Side-chain substitutions in a nanobody against a Fusobacterium antitoxin epsilon/PezA domain-containing protein

Target, the antitoxin epsilon/PezA domain-containing protein: MDSLYEVSQINEVNREGAAQILAKYRRYKENNNLKDGDNLVLDELENELVILYNSAFHPKTIKEAEKNENQLKLLHKIINKLTERK

Starting nanobody, numbered sequentially along the chain: QVQLQESGGGLVQAGGSLRLSCTTSGLTDSIGIVSWFRQAPGEEREFVGAIRLLVDNTDYADSVKGRFTISRDNAKNTFYLQMNSLKTEDTAVYYCAATRSFLSLGEESFQYWGQGTQVTVSS

The predicted pose of the binder on its target:
Amino acid sequence: MDSLYEVSQINEVNREGAAQILAKYRRYKENNNLKDGDNLVLDELENELVILYNSAFHPKTIKEAEKNENQLKLLHKIINKLTERK
Amino acid sequence: QVQLQESGGGLVQAGGSLRLSCTTSGLTDSIGIVSWFRQAPGEEREFVGAIRLLVDNTDYADSVKGRFTISRDNAKNTFYLQMNSLKTEDTAVYYCAATRSFLSLGEESFQYWGQGTQVTVSS
């Protein structure tokens, strides 16, 4: 349990990162006049971002928090690829 | 609405190699991950490896890492599982599966499944 503070710090960074990416993604949808239902793949991406954001509240170990961090990095790459394509 | 068809299974000697194919058809634009699973008799189905299509990220089970490689040929809508240095414990039915998810590799997240192809590794 000496790592509870460390887990909390990693989770806060992960939660903030997910929120920033979600906001960037929603701005991308607005700028391109995309609505829910227009692209099912993009809807799924948003759902996974929301799930990751929520899961960052509850990991109990450094290993779980690092798993969330790795998933966030992967989602970041995916979103950057999608938003590069106009 | 996505259809998957595995092929390339068969009998092979331990230490040998085999390449499985998974041909996709239908509404494939909605696919985020293509994955391989396997199931030996009397055992639960286990993850083998996956490719995340948008970023070409691959991930492998520890038991096959360094021996198995996933690749794809977009012109043929086909994904390959190259299996090298095969062991008798690799004997199983191999399934190709697909999901709209981008992250989750759990079996429960995969909506589309092929019928499986048998791989038998003899000593």

All structures and outcomes were computed rather than measured, with each substitution judged by its predicted effect on the interface.

The first candidate was S30→N + L54→I + N57→Q + F102→M. S30 in CDR1 grazed target V41. In CDR2, L54 lay against target I78, K81 and L82, and N57 against L74. F102 in CDR3 covered target V41, L45 and I78, with a backbone hydrogen bond to E48. Computed binding went up, and this became the baseline. I54 and M102 kept their predecessors' contacts, N30 met target L40, and the longer Q57 hydrogen-bonded to K77, although binder L103 lost its backbone bond to E48. The added contacts may have helped, but no substitution could be credited individually.

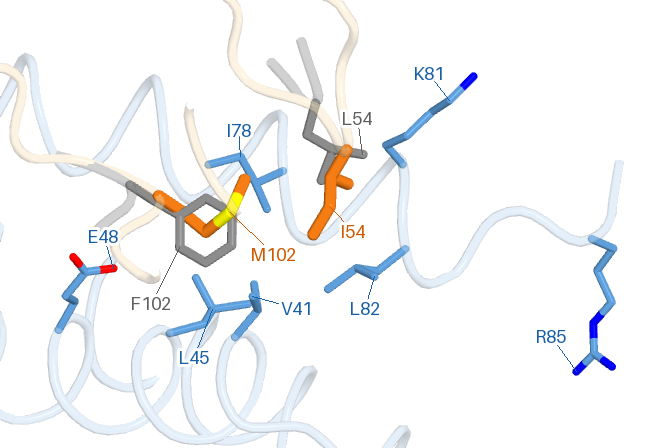
F102→M and L54→I near target V41, L45, I78 and L82, with old side chains gray, new ones orange and target residues blue. Dashes in these pictures mark polar contacts in a single prediction; only those that persist from model to model count as bonds in the text.

R100→S shortened a CDR3 residue that rested on target L40 and E44. Predicted binding was essentially unchanged, and the baseline stood. Serine retained only the L40 contact, suggesting that arginine's reach to E44 contributed little.

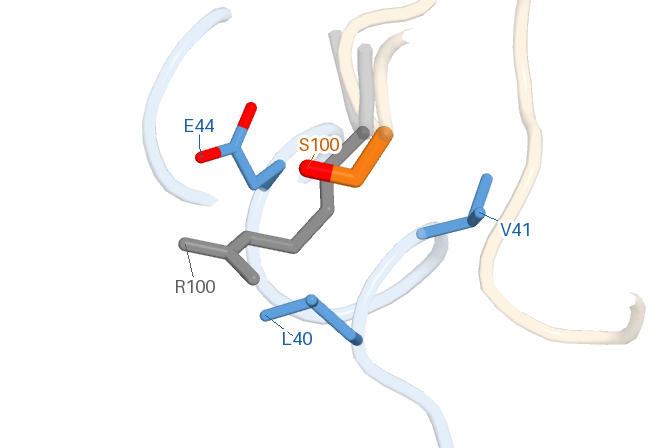
R100→S beside target L40, V41 and E44.

V55→I + R100→S paired that change with one in CDR2, where V55 touched target K77, I78 and K81. This was a better predicted binder, and both substitutions were carried forward. I55 kept the same partners, while S100 touched target L40 and V41 and hydrogen-bonded to E44. Further hydrogen bonds linked binder D29, N30 and S101 to target N39, L40 and E44, respectively. Since R100→S alone had been neutral, the gain probably depended on isoleucine, whose extra carbon may fit more snugly against I78 and the lysines' hydrocarbon stems.

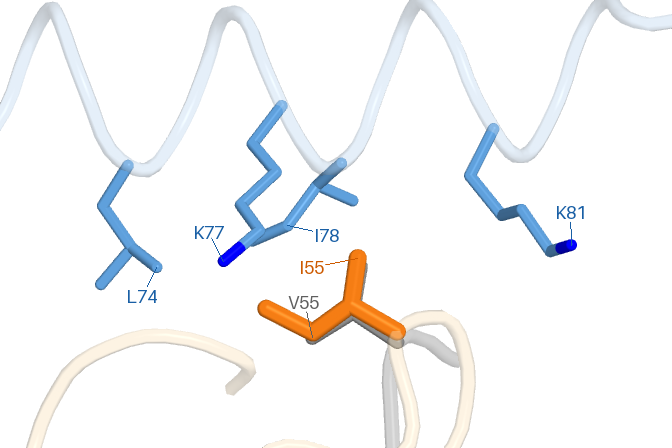
V55→I beside target K77, I78 and K81.

I31→Y put an aromatic ring where CDR1 only brushed target V41. It underperformed in silico. Tyrosine found no stable partner, and although binder S101 gained a bond to target E44, D29 and N30 lost their hold on N39 and L40. The bulkier residue may have displaced the loop.

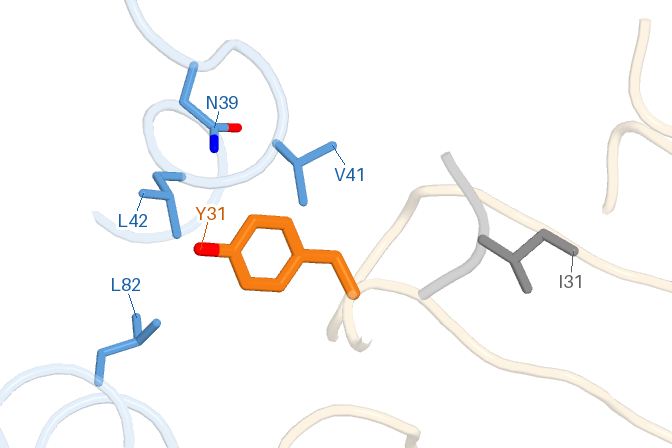
I31→Y near target N39, V41 and L42, with the old binder laid onto the new pose.

Next came D29→N + I31→L + S100→L + M102→I. The D29 backbone bonded to target N39, I31 skimmed V41, S100 contacted L40, V41 and E44, and M102 covered V41, L45 and I78. The combination was predicted to weaken binding. N29 scarcely reached N39, L31 remained peripheral, and L100 kept only L40. I102 gave up V41 but packed against E48 and bonded to it through the backbone. Lost polar contacts at positions 29 and 100 may have outweighed that gain.

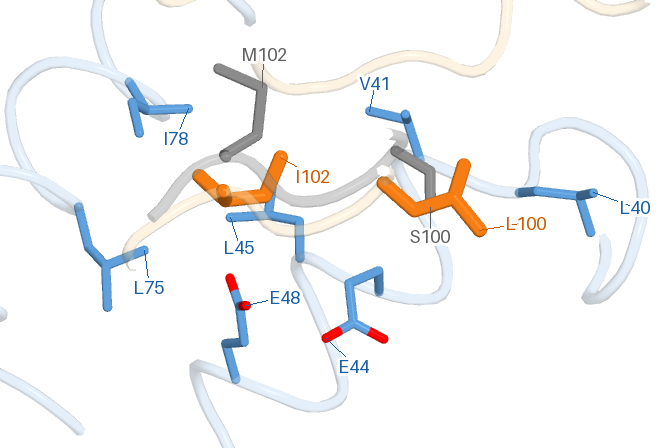
M102→I and S100→L near target L40, E44, L45 and E48.

D29→N + N30→H + I54→P + S100→D altered the CDR1 residues bonded to target N39 and L40, the isoleucine on I78, K81 and L82, and the serine bonded to E44. Computed binding fell sharply, and no reliable complex emerged. Proline could have distorted CDR2, or aspartate could have repelled E44, but the causes could not be separated.

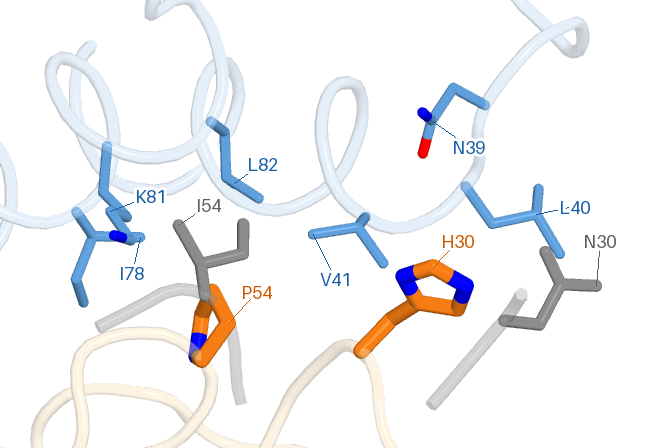
I54→P and N30→H near target L40, V41, I78 and L82.

R52→M + L103→M changed CDR2 and CDR3 residues that both touched target L74, with L103 also lying against E48 and L75. The result was a much poorer predicted binder. The nanobody shifted: M52 moved to target I78, M103 contacted E48 and Q71, and the CDR1 bonds to N39 and L40 disappeared. Neither methionine held L74, which suggested that this contact helped to position the binder.

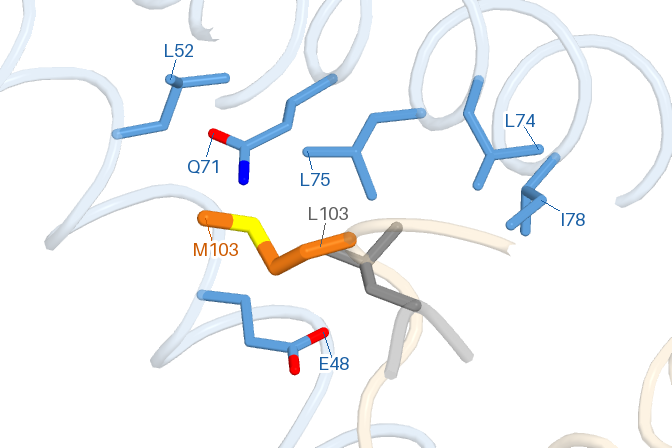
L103→M near target E48, Q71, L74 and L75.

In I31→V + R52→K + I55→V + S100→G, every side chain became smaller. The originals had touched the target at V41 (I31), L74 (R52), K77, I78 and K81 (I55), and L40, V41 and E44 (S100). The candidate badly underperformed in silico and had no dependable binding mode. Although each change was chemically modest, together they may have removed too much packing surface.

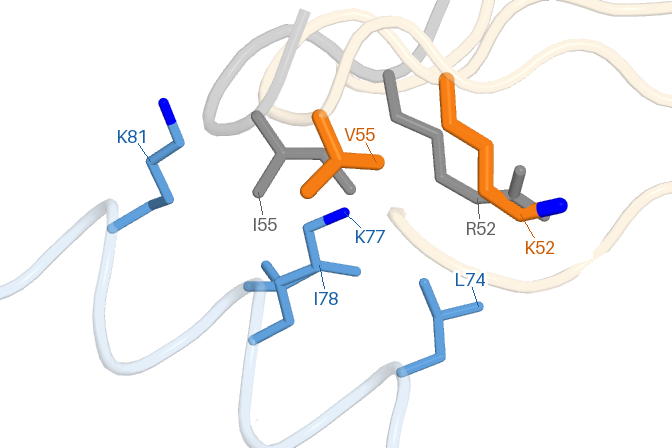
I55→V and R52→K near target L74, K77, I78 and K81.

I55→N + M102→V replaced both residues that met target I78 alongside I54, with I55 also touching K77 and K81, and M102 touching V41 and L45. This was predicted to weaken binding greatly, and the nanobody could not be placed with confidence. A polar amide at 55 and a short, branched residue at 102 may have left I78 poorly covered.

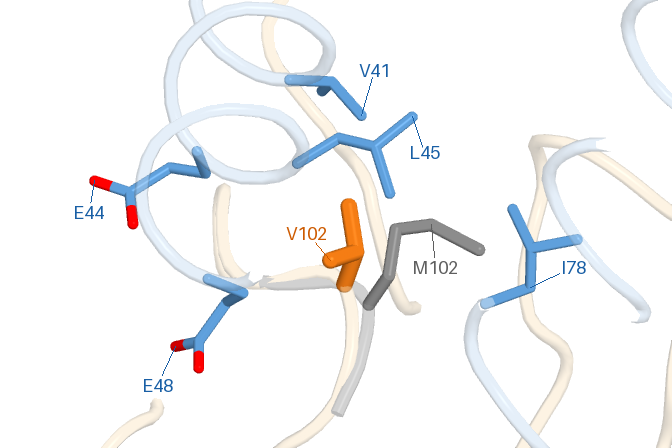
M102→V near target V41, L45 and I78.

The next candidate was N30→P + I31→L + S100→D + Q111→M. N30 bonded to the target's L40 backbone and S100 to E44, while I31 and CDR3 residue Q111 lightly touched V41 and E44, respectively. Computed binding dropped steeply. P30 lay against target L42 and L82, L31 stayed marginal, D100 kept only V41, and M111 had no lasting contact. Proline cannot donate a hydrogen bond and aspartate shares the charge of E44, so either could have contributed.

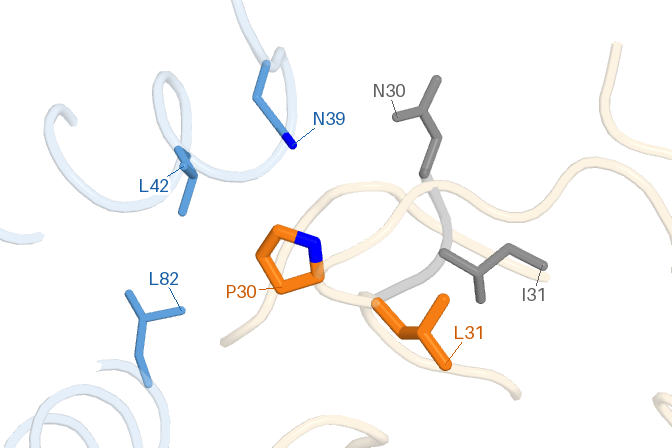
N30→P and I31→L near target N39, L42 and L82, with the old binder laid onto the new pose.

M102→N put a small amide in place of the methionine on target V41, L45 and I78. It outperformed the baseline in silico and replaced it. N102 packed against L45 and E48, hydrogen-bonded to the V41 backbone, and bonded to E48 through both its side chain and its backbone. Binder L103 regained its backbone bond to E48 and reached Q71, while S100 and S101 lost their bonds to E44. A site that had looked hydrophobic thus offered polar partners too, and satisfying them apparently outweighed the lost packing.

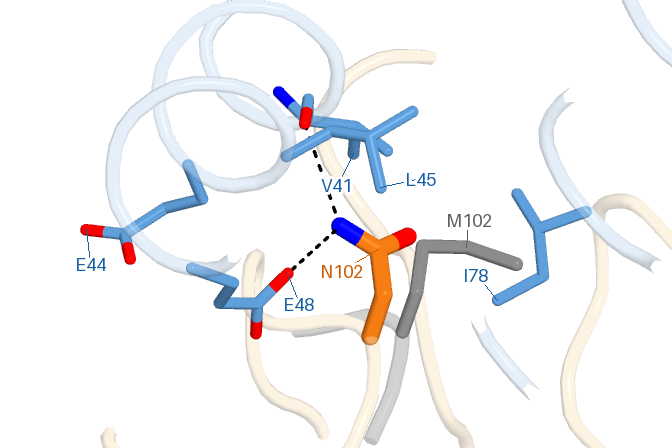
M102→N among target V41, E44, L45, E48 and I78.

I54→T introduced a hydroxyl group against target I78, K81 and L82. It made a far poorer predicted binder. Threonine touched the same residues, and binder S101 and N102 even gained contacts with E48 and I78, so the contacts did not explain the loss. A smaller, more polar side chain plausibly buried this hydrophobic patch less well.

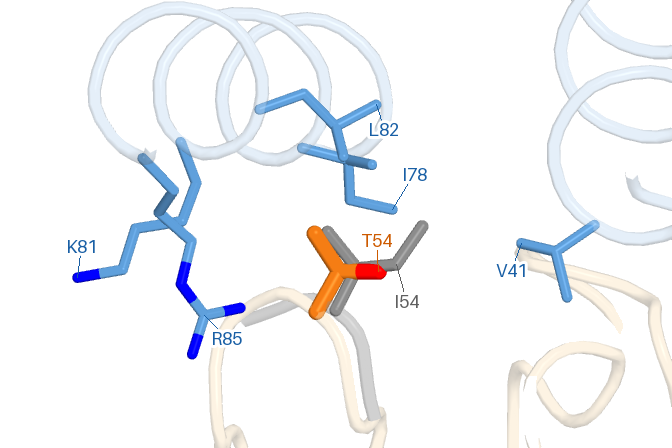
I54→T beside target I78, K81 and L82.

N30→S + N102→V removed the amides bonded to target L40 and to V41 and E48, respectively. Computed binding went down. S30 still touched L40 and V102 lay against L45 and I78, but neither made hydrogen bonds. The backbone bonds from binder D29 to N39 and from L103 to E48 also vanished. Packing alone seemed unable to replace this polar network.

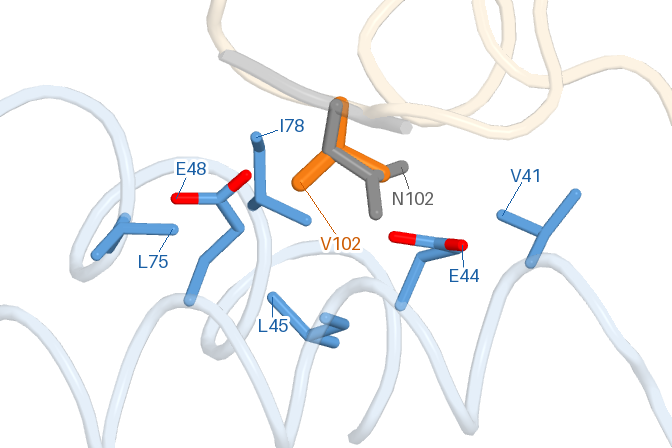
N102→V near target V41, L45, E48 and I78.

I54→L + S100→R restored two starting residues, where I54 covered target I78, K81 and L82 and S100 touched L40. The pair underperformed in silico. R100 formed a salt bridge with target E44, but L54 moved over to V41 and L42, and CDR1 lost its bonds to N39 and L40. The charge pair apparently did not compensate for the rearrangement.

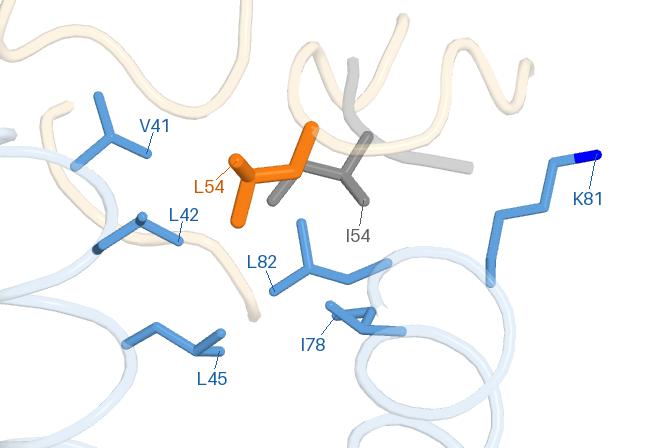
I54→L near target V41, L42, I78 and L82.

N30→Q + I54→F + S100→H + S101→L enlarged four side chains. N30 and S100 had met target L40, I54 had covered I78, K81 and L82, and S101 had grazed E44 and E48. Computed binding fell heavily, with no trustworthy placement on the target. Crowding was a possible cause, though it could not be traced to one position.

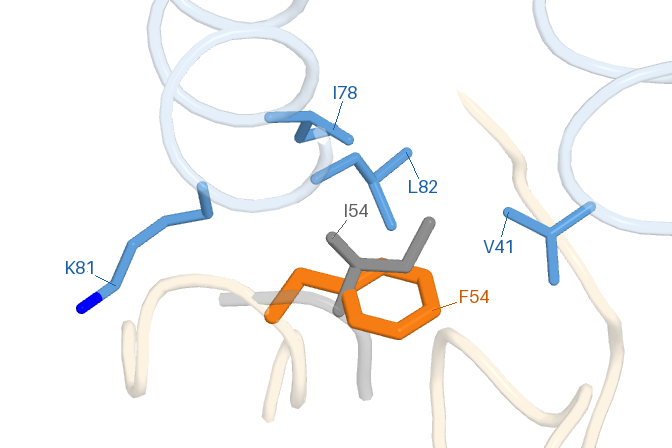
I54→F near target V41, I78, K81 and L82.

L103→N replaced the leucine that nestled against target E48, Q71, L74 and L75 and bonded to E48 through its backbone. This was predicted to weaken binding severely. Asparagine made only glancing contact with E48, L74 and L75, and binder D29 lost its bond to N39. The amide that had suited position 102 was probably too polar for the target leucines facing position 103.

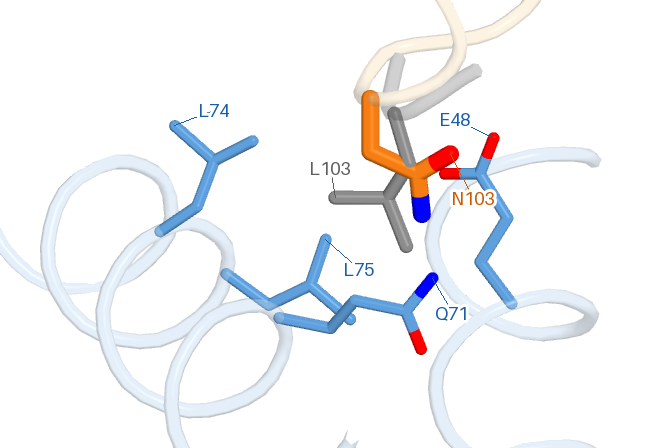
L103→N beside target E48, Q71, L74 and L75.

D29→L + R52→M + Q57→Y + N102→Y replaced polar residues that contacted target N39, L74, K77 and the V41, L45 and E48 site, respectively. The candidate was a much poorer predicted binder, with no credible docked structure. Tyrosines were unlikely to reproduce the hydrogen-bond geometry of the smaller amides, although the other substitutions may also have mattered.

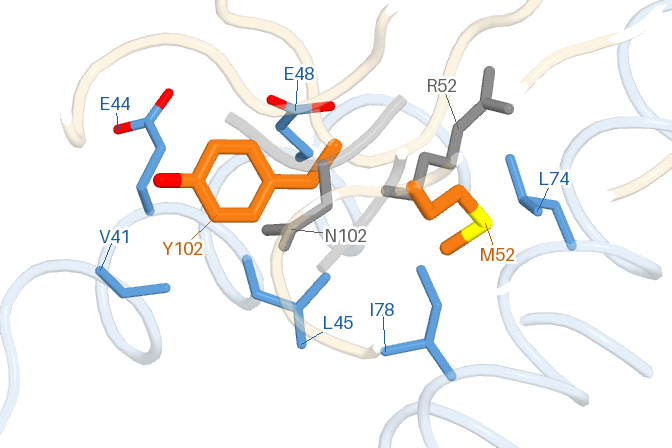
N102→Y and R52→M near target V41, L45, E48 and L74.

G32→M + R52→F + I55→H + L103→F added a side chain where CDR1 skimmed target V41, and rings where R52 and L103 met L74 and I55 met K77, I78 and K81. It greatly underperformed in silico, leaving the binding mode uncertain. The rigid rings may have fitted poorly against the target helix, or losing glycine may have strained CDR1.

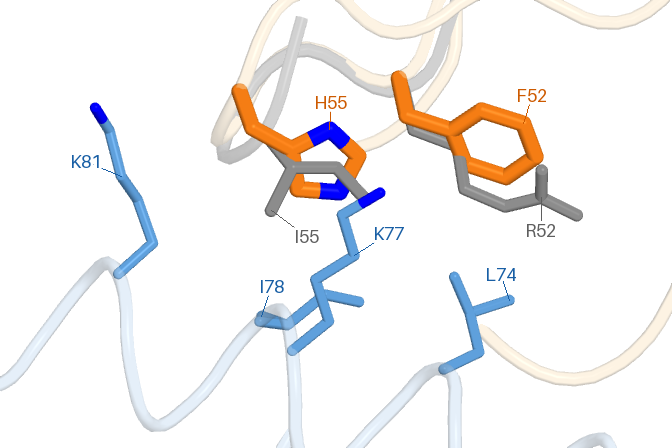
I55→H and R52→F near target L74, K77, I78 and K81, with the variant laid onto the earlier design's pose.

I54→L, now on its own, changed only the branching of the residue on target I78, K81 and L82. Computed binding went down. Leucine kept I78 but exchanged K81 and L82 for V41, and CDR1 again lost its bonds to N39 and L40. Shape therefore seemed to matter here as well as hydrophobicity.

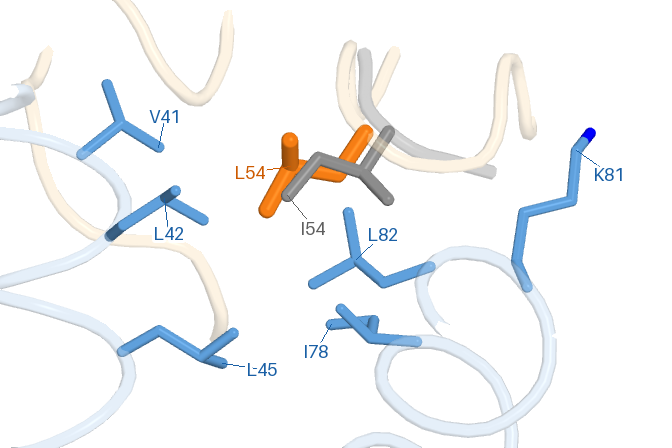
I54→L near target V41, I78, K81 and L82.

The best design was the baseline carrying S30→N + L54→I + V55→I + N57→Q + R100→S + M102→N, with position 102 having started as phenylalanine. It was a far better predicted binder than the starting nanobody, although its modelled interface was only moderately confident.

Final sequence: QVQLQESGGGLVQAGGSLRLSCTTSGLTDNIGIVSWFRQAPGEEREFVGAIRLIIDQTDYADSVKGRFTISRDNAKNTFYLQMNSLKTEDTAVYYCAATSSNLSLGEESFQYWGQGTQVTVSS

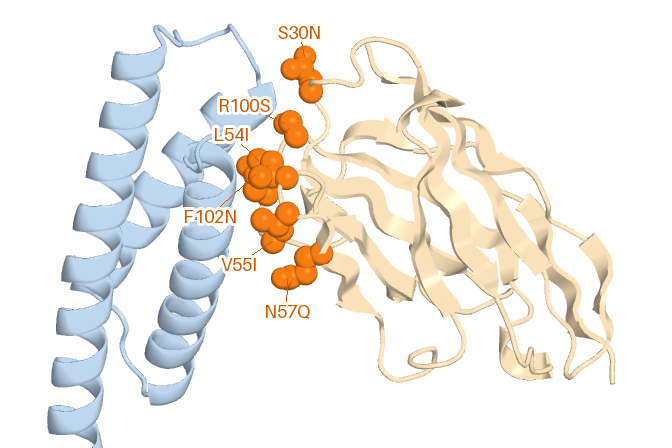
The whole final complex, with the target pale blue, the binder pale orange and side chains that differ from the start as orange spheres.

The predictions favored aliphatic side chains of the right shape against the target helix running from Q71 to L82. Binder position 54 did best with isoleucine on I78, K81 and L82, position 55 with isoleucine on K77, I78 and K81, and position 103 with leucine on L74 and L75. Around the target's V41 backbone and E48, they favored a compact hydrogen-bonding residue, asparagine, at position 102.

Binder D29 and N30 against target N39 and L40, R52 against L74, and Q57 bonded to K77 completed the favored interface, though none was varied alone. Serine sufficed at position 100, where arginine showed no advantage. The predictions argued against polar residues at 54 and 103, leucine at 54 and tyrosine at 31. Less conclusively, because these changes came only in combinations, they also disfavored replacing R52 or placing aspartate at 100 beside target E44.